# Reading a nanobody interface, mutation by mutation

A phenylalanine on a helix is the lone aromatic residue at this site on an antibiotic biosynthesis monooxygenase from an Actinomycetes bacterium. Around it lie greasy, polar and charged side chains. All structures and binding effects here are inferred by computation, not observed.

Target sequence: MIVISGRMRFDPAHRDHALAEIAPVVAATATEEGNVHYRYYADLEDPNVLLLFEEWRDDEALQAHFAQPYVLSFLEQLPTLGMVEASVHRYDVSTKSLMG

Starting nanobody: QVQLQESGGGLVQAGGSLRLSCAASERTFYVSAMGWFRQGPGKEREFAAAIEEEDGSTYYADSVKGRFTISRDNDKNTVYLQMNSLKPDDTAVYYCAALLMGSERHLRNPGAYRYWGQGTQVTVSS

Here is the predicted structure of the unmutated complex.
């Protein structure tokens, strides 16, 4: 299983537009066979900070996601959506267990 | 879209040197590594070198190890391939490519790379 954890800051003037452009990407990603989870969340203390949490069945599923034209198109659009900071990490996960 | 443009190819005699450049249109958080691949006459595209974006770790094909050096200038969004002690077998079109959110295990696989340059010809005469 692959986990992607992202933190992105958006310029306040563009935040609502960014959310509108993110929504169809979330919907399209949910239809990919190997996607387990894909959601953006707002930081509780700064609504201009968005957190991205993704779970992919395996690496092949993640690489297939990055081959999708709608994904590449969205990545190209990000600078025009007012994204001013970003850090994204990949975790190769050996075990996922339910605790709640 | 990240656009990649190679330069620095040309004709060189065996034993000579060339430095290839790959200019990226932008530096982005989703590019995890940059790679150089080559395709010789009648051959499949093969791995030459790669550099990871986060920590600058470098990787080489055995056929070029010790002769080629990959490096990066972050200020210019440019990756270089310094090629020394060139041999006729190094004759190929050299391609720069970008790996999106990959890991070390993808670095040698051309099929894992999503953005590609147009290529630059390197010809090594004997």
């Amino acid at each position: 299983m692959i986990v992607i954890s992202g933190r992105m800051r958006f310029d306040p003037a563009h935040r609502d537009h960014a959310l509108a452009e993110i929504a169809p990407v979330v919907a399209a990603t949910a239809t990919e066979e190997g996607n387990v989870h894909y959601r953006y969340y707002a930081d509780l203390e700064d609504p201009n900070v968005l957190l991205l949490f993704e779970e992919w069945r395996d690496d092949e599923a993640l690489q297939a996601h990055f081959a999708q034209p709608y994904v590449l198109s969205f990545l190209e659009q990000l600078p025009t959506l007012g994204m001013v900071e970003a850090s994204v990490h990949r975790y190769d996960v050996s075990t996922k267990s339910l605790m709640g | 879209q990240v656009q990649l443009q190679e330069s620095g190819g040309g004709l060189v005699q065996a034993g000579g040197s060339l430095r290839l450049s790959c200019a990226a249109s932008e530096r982005t958080f989703y590019v995890s590594a940059m790679g150089w691949f080559r395709q010789g006459p009648g051959k499949e595209r093969e791995f030459a070198a790669a550099i990871e974006e986060e920590d600058g770790s470098t990787y080489y094909a055995d056929s070029v190890k010790g002769r080629f050096t990959i490096s990066r200038d972050n200020d210019k969004n440019t990756v270089y391939l310094q090629m020394n002690s060139l041999k006729p077998d190094d004759t190929a079109v050299y391609y720069c490519a970008a790996l999106l959110m990959g890991s070390e295990r993808h670095l040698r696989n051309p099929g894992a790379y999503r953005y590609w340059g147009q290529g630059t010809q390197v010809t090594v005469s004997s």

Numbering runs sequentially along each chain, without an antibody scheme. Each round mutates the parent, the best nanobody so far, and is judged against it.

## Ser103 to Gly

Could Ser103 to Gly weaken the interaction? Unlikely; predicted binding stays similar. This CDR3 mutation removes a hydroxyl and frees the backbone, but neither version docks convincingly, so there are no contacts to compare. The parent stays.

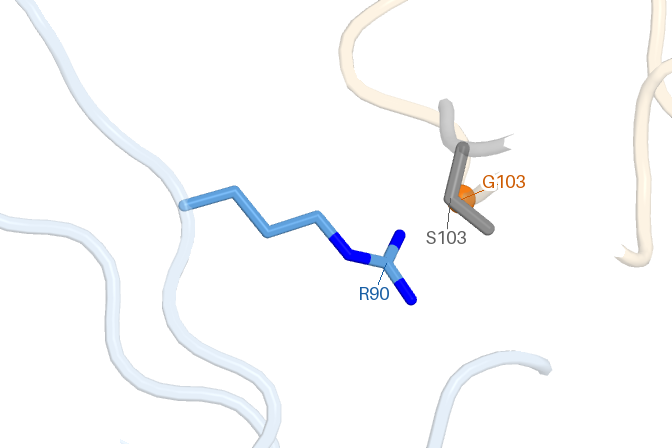
Ser103 to Gly is shown with target Arg90, with the old side chain gray, the new one orange and target residues blue. Dashes in these pictures mark polar contacts in a single prediction; the discussion ignores those that don't recur across predictions.

## Tyr30 to Lys and Leu100 to Phe

Tyr30 to Lys with Leu100 to Phe: keep or toss? Toss; predicted binding worsens. CDR1 trades a ring for a positive charge while CDR3 gains bulk. With no reliable binding geometry, neither mutation can be singled out.

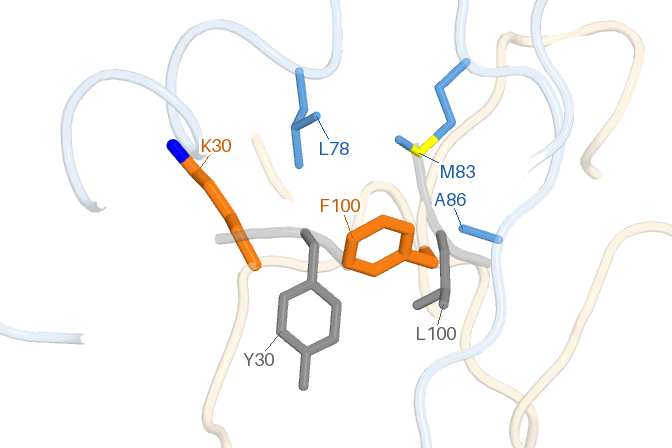
Tyr30 to Lys and Leu100 to Phe appear with target Leu78, Met83 and Ala86, the old binder laid onto the new pose.

## Arg114 to Leu

Does Arg114 to Leu leave binding intact? No, it is predicted to impair it, and is dropped. Leucine lacks the charge and hydrogen bond donors of this CDR3 arginine, but placement remains too uncertain for contacts to explain the loss.

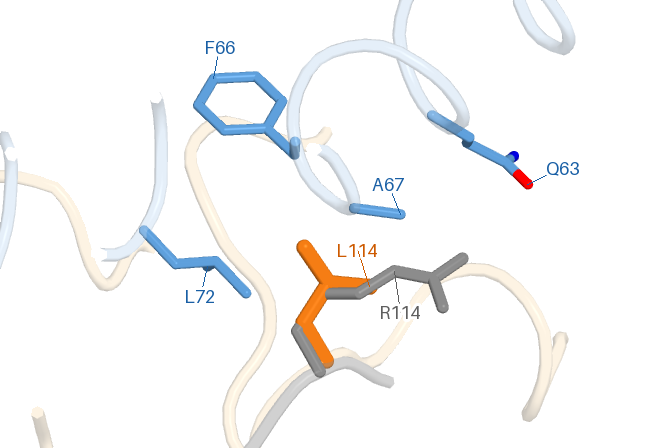
Arg114 to Leu is drawn with target Gln63, Phe66, Ala67 and Leu72.

## Ser103 to Asp

Does Ser103 to Asp improve binding, or is it a liability? It improves predicted binding and gives a new parent. A credible pose emerges, with Asp103 forming a salt bridge to target Arg90. That attraction may outweigh repulsion from nearby target Asp92, and glycine could not supply it.

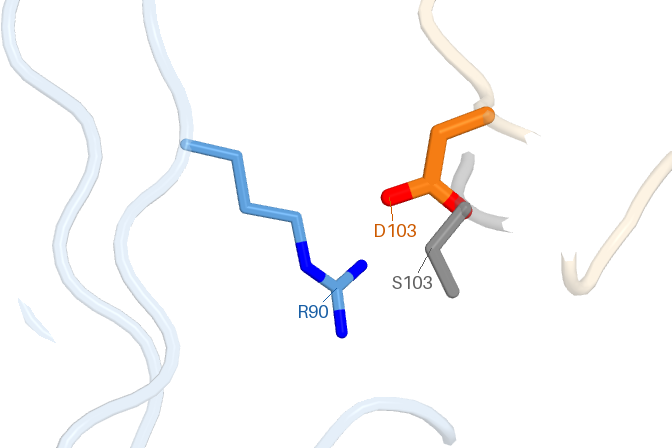
Ser103 to Asp is shown with target Arg90.

## Leu100 to Val

Is Leu100 to Val expected to strengthen, weaken or preserve binding? It strengthens it greatly, by this estimate, and is carried forward. Leucine rests against target Leu72 and Leu75, whereas valine keeps only Leu72. Contacts alone do not explain the gain; perhaps the shorter side chain lets CDR3 sit closer.

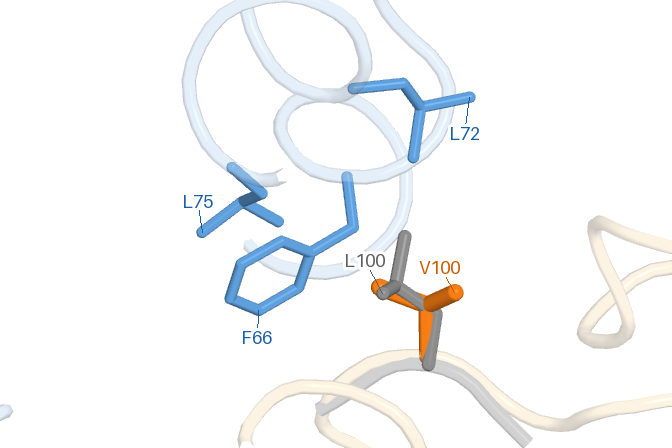
Leu100 to Val appears with target Phe66, Leu72 and Leu75.

## Val100 to Ile and Arg114 to Trp

Could Val100 to Ile with Arg114 to Trp weaken the interaction? Yes, severely in the prediction, so the parent stands. In the parent, Val100 meets target Leu72, while Arg114 hydrogen bonds to the target's Gln63 backbone and lies against Ala67 and Leu72. The variant no longer docks reliably. Either added bulk or the lost arginine could be responsible.

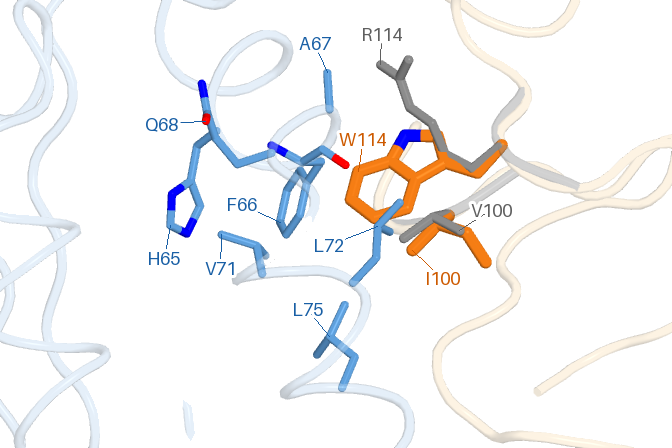
Val100 to Ile and Arg114 to Trp are laid onto the earlier pose, with target residues including Phe66, Ala67, Leu72 and Leu75.

## Tyr30 to Ala

Tyr30 to Ala: keep or toss? Toss; predicted binding falls sharply. The CDR1 tyrosine covers target Leu75 and Glu76, and with only a methyl group left, the pose becomes uncertain. The ring apparently helps anchor the nanobody on this helix.

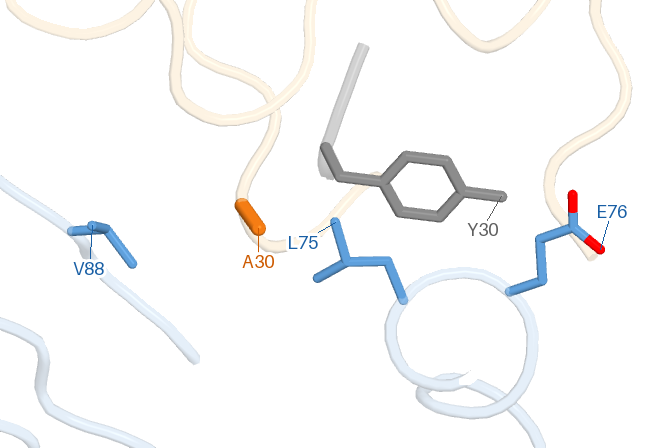
Tyr30 to Ala is drawn with target Leu75, Glu76 and Val88.

## Phe29 to Trp

Does Phe29 to Trp leave binding intact? Yes, and it improves predicted binding, so it joins the parent. The CDR1 phenylalanine nestles among target Leu75, Leu78, Met83 and Ala86. Tryptophan keeps these, reaches Pro79 and hydrogen bonds to the Leu75 backbone. A larger ring bearing an NH seems to suit this greasy pocket. Binder Arg114 also gains contact with target Phe66 and a hydrogen bond to Gln63.

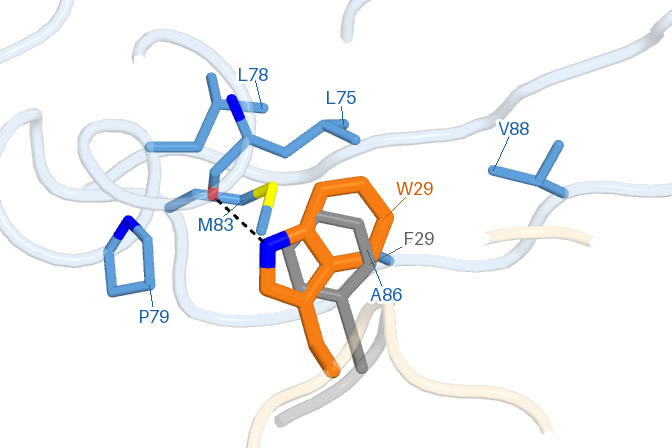
Phe29 to Trp appears with target Leu75, Leu78, Pro79, Met83, Ala86 and Val88.

## Tyr115 to Val

Does Tyr115 to Val improve binding, or is it a liability? It is a predicted liability and is discarded. Both residues only graze target Leu72 from CDR3, yet binder Val100 and Arg114 lose their hold on that leucine. The tyrosine may support its neighbours.

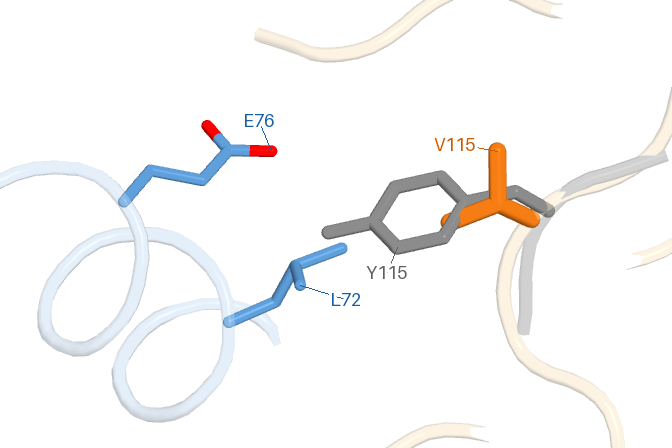
Tyr115 to Val is shown with target Leu72 and Glu76.

## Tyr30 to Phe and Ala112 to Tyr

What is the best estimate for Tyr30 to Phe with Ala112 to Tyr? Binding strengthens, by this estimate, and both are carried forward. Phe30 preserves the contacts with target Leu75 and Glu76. In CDR3, Tyr112 leans on target Gln63, which alanine only brushes. Binder Val2 also reaches target Glu76, and Tyr115 settles against Leu72. Neither mutation is tested alone, so the credit cannot be divided.

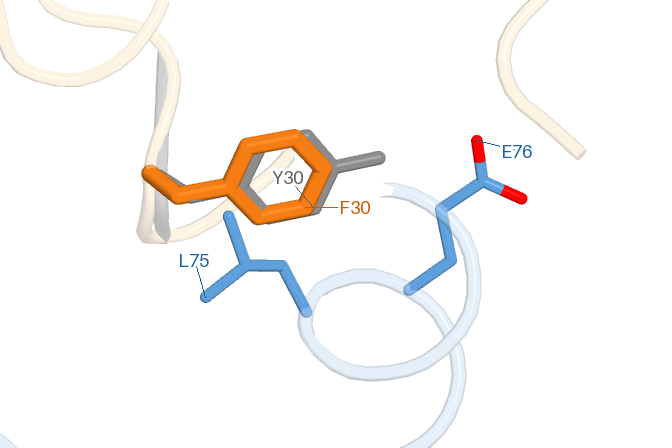
Tyr30 to Phe is drawn with target Leu75 and Glu76.

## Tyr115 to Trp

Could Tyr115 to Trp weaken the interaction? Yes, the predicted loss is large, and the parent stays. Tyrosine by now lies against target Leu72 and Glu76 and hydrogen bonds to the latter. Tryptophan keeps the packing but loses that bond, suggesting that the hydroxyl matters. New backbone hydrogen bonds from binder Gln1 and Val2 to target Glu76 do not compensate.

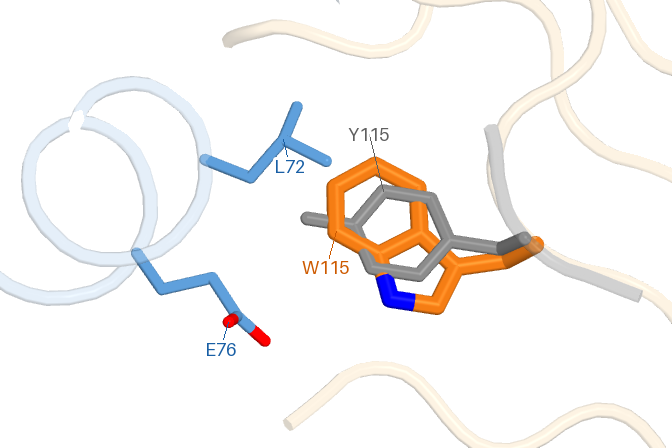
Tyr115 to Trp appears with target Leu72 and Glu76.

## Phe30 to Gly and Met101 to Ala

Phe30 to Gly with Met101 to Ala: keep or toss? Toss; predicted binding is far worse. Glycine gives up target Leu75 and Glu76. In CDR3, methionine spans target Phe66 and Val88, while alanine reaches only Phe66. Binder Trp29 and His106 also lose hydrogen bonds to the target. The earlier alanine result implicates position 30, leaving methionine's share unknown.

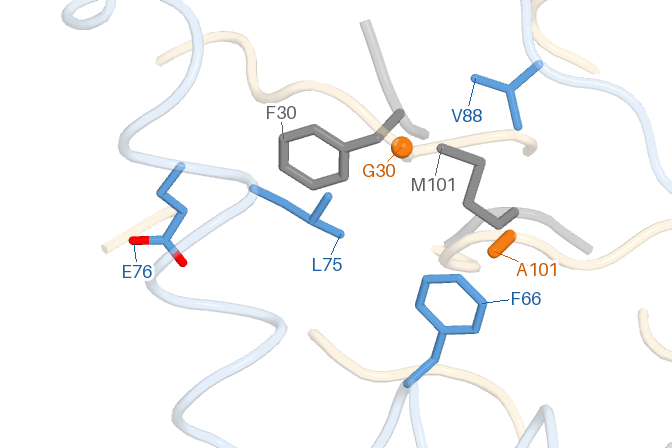
Phe30 to Gly and Met101 to Ala are shown with target Phe66, Leu75, Glu76 and Val88.

## Phe30 to Asp

Does Phe30 to Asp leave binding intact? No, it badly impairs predicted binding and is rejected. Aspartate still touches target Leu75 but loses Glu76. A carboxylate is probably a poor substitute for a ring between a greasy side chain and another acid.

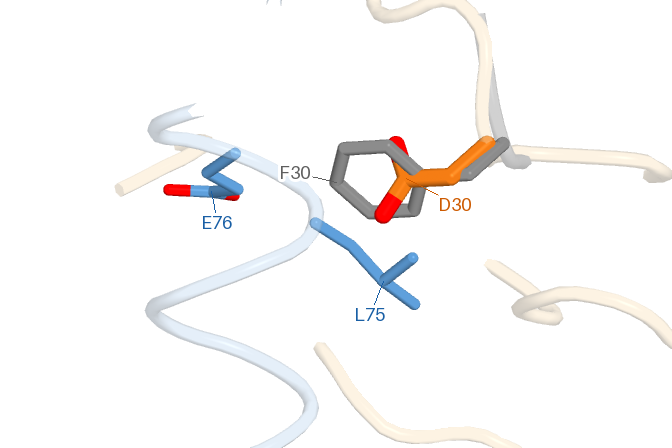
Phe30 to Asp is drawn with target Leu75 and Glu76.

## Val100 to Tyr

Does Val100 to Tyr improve binding, or is it a liability? It is a major predicted liability, so valine stays. In this parent, valine touches target Phe66 and Leu72; tyrosine retains only Leu72. Binder Arg114 also loses target Phe66 and its bond to the Gln63 backbone. Crowding is a plausible cause, consistent with valine outperforming leucine.

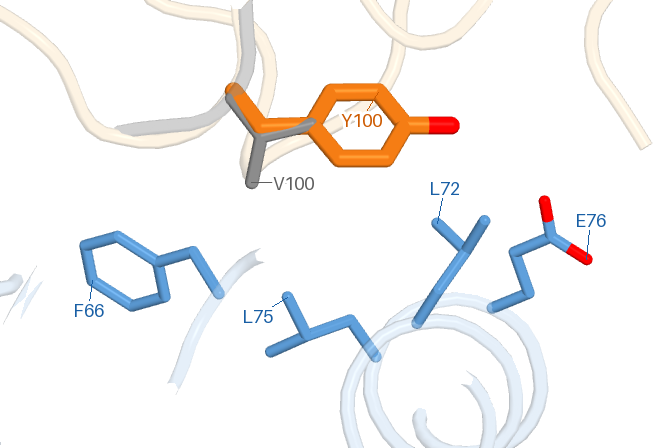
Val100 to Tyr appears with target Phe66, Leu72, Leu75 and Glu76.

## Arg105 to Gly and Arg114 to Asp

Should Arg105 to Gly with Arg114 to Asp strengthen, weaken or preserve binding? It weakens it, by this estimate, and the parent holds. Glycine removes a CDR3 salt bridge to target Asp92, along with an unfavourable approach to Arg90. Asp114 keeps target Leu72 but loses Phe66, Ala67 and the Gln63 backbone bond. Binder Asp103 also ends up near the like charge of target Asp92. Either mutation could contribute.

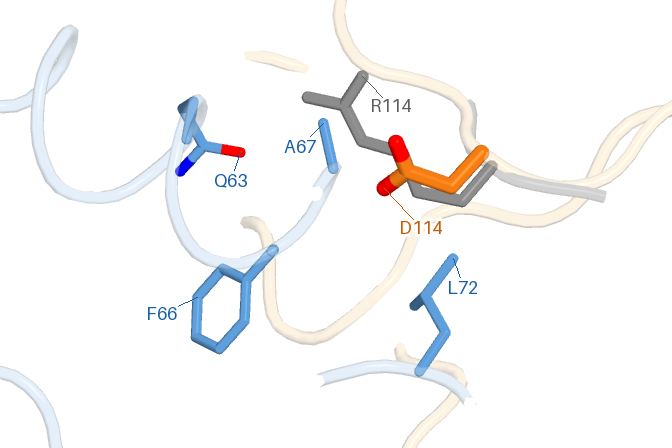
Arg114 to Asp is shown with target Gln63, Phe66, Ala67 and Leu72.

## Tyr115 to His

Could Tyr115 to His weaken the interaction? Yes, it is predicted to weaken it greatly, and is set aside. Histidine loses target Leu72 and only skims Glu76, without a hydrogen bond. Together with valine and tryptophan, this suggests that the position needs tyrosine's particular reach and shape.

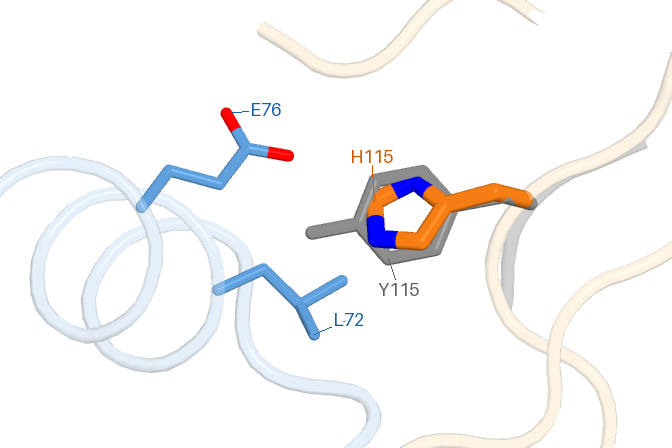
Tyr115 to His is drawn with target Leu72 and Glu76.

## Trp29 to Phe

Trp29 to Phe: keep or toss? Toss; predicted binding worsens. Phenylalanine holds target Leu75, Leu78 and Met83 but gives up Pro79, Ala86 and the Leu75 backbone bond. The reversal supports tryptophan's advantage in a second background.

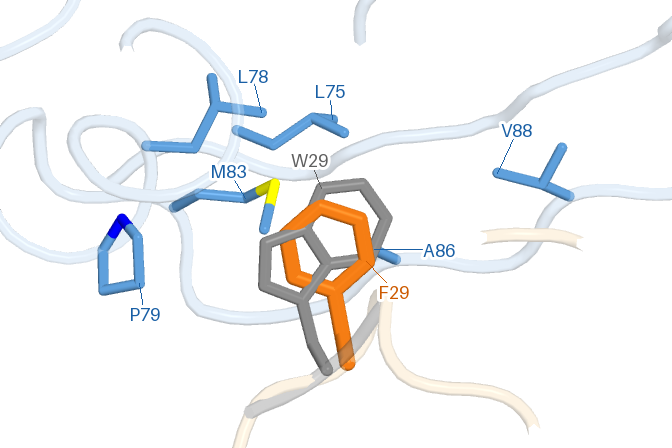
Trp29 to Phe appears with target Leu75, Leu78, Pro79, Met83, Ala86 and Val88.

## What this target wants

The best design carries Phe29 to Trp, Tyr30 to Phe, Leu100 to Val, Ser103 to Asp and Ala112 to Tyr. It has a confidently modelled interface and far better predicted binding than the start.

Final nanobody: QVQLQESGGGLVQAGGSLRLSCAASERTWFVSAMGWFRQGPGKEREFAAAIEEEDGSTYYADSVKGRFTISRDNDKNTVYLQMNSLKPDDTAVYYCAALVMGDERHLRNPGYYRYWGQGTQVTVSS

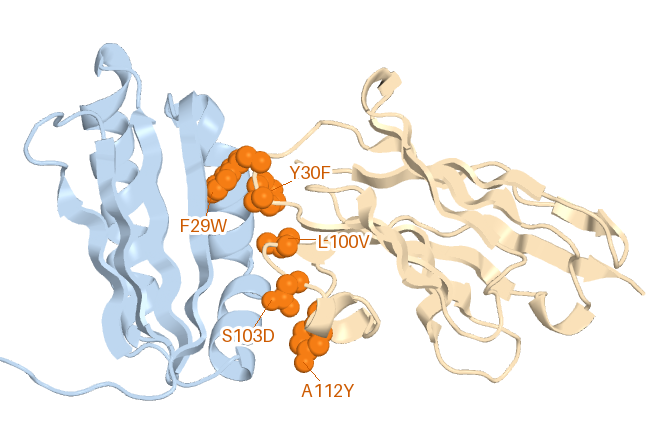
The final complex shows the target in pale blue, the binder in pale orange and side chains that differ from the start as orange spheres.

In CDR1, the predictions favor tryptophan at 29, filling the target's pocket from Leu75 to Ala86 and bonding to its backbone, and an aromatic ring at 30 over Leu75 and Glu76. In CDR3, they favor compact valine at 100 against target Phe66 and Leu72, tyrosine at 115 bonding to Glu76, and arginine at 114 reaching the Gln63 backbone.

Other binder contacts are less well tested: Val2 with target Glu76, Met101 with Phe66 and Val88, Arg105 with Asp92, His106 with Asp59 and Gln63, and Tyr112 with Gln63. Asp103 helps early, although its salt bridge is not among the final contacts.

The predictions argue against shrinking the ring at 29, tiny or acidic residues at 30, bulk at 100, and replacing Arg114 or Tyr115.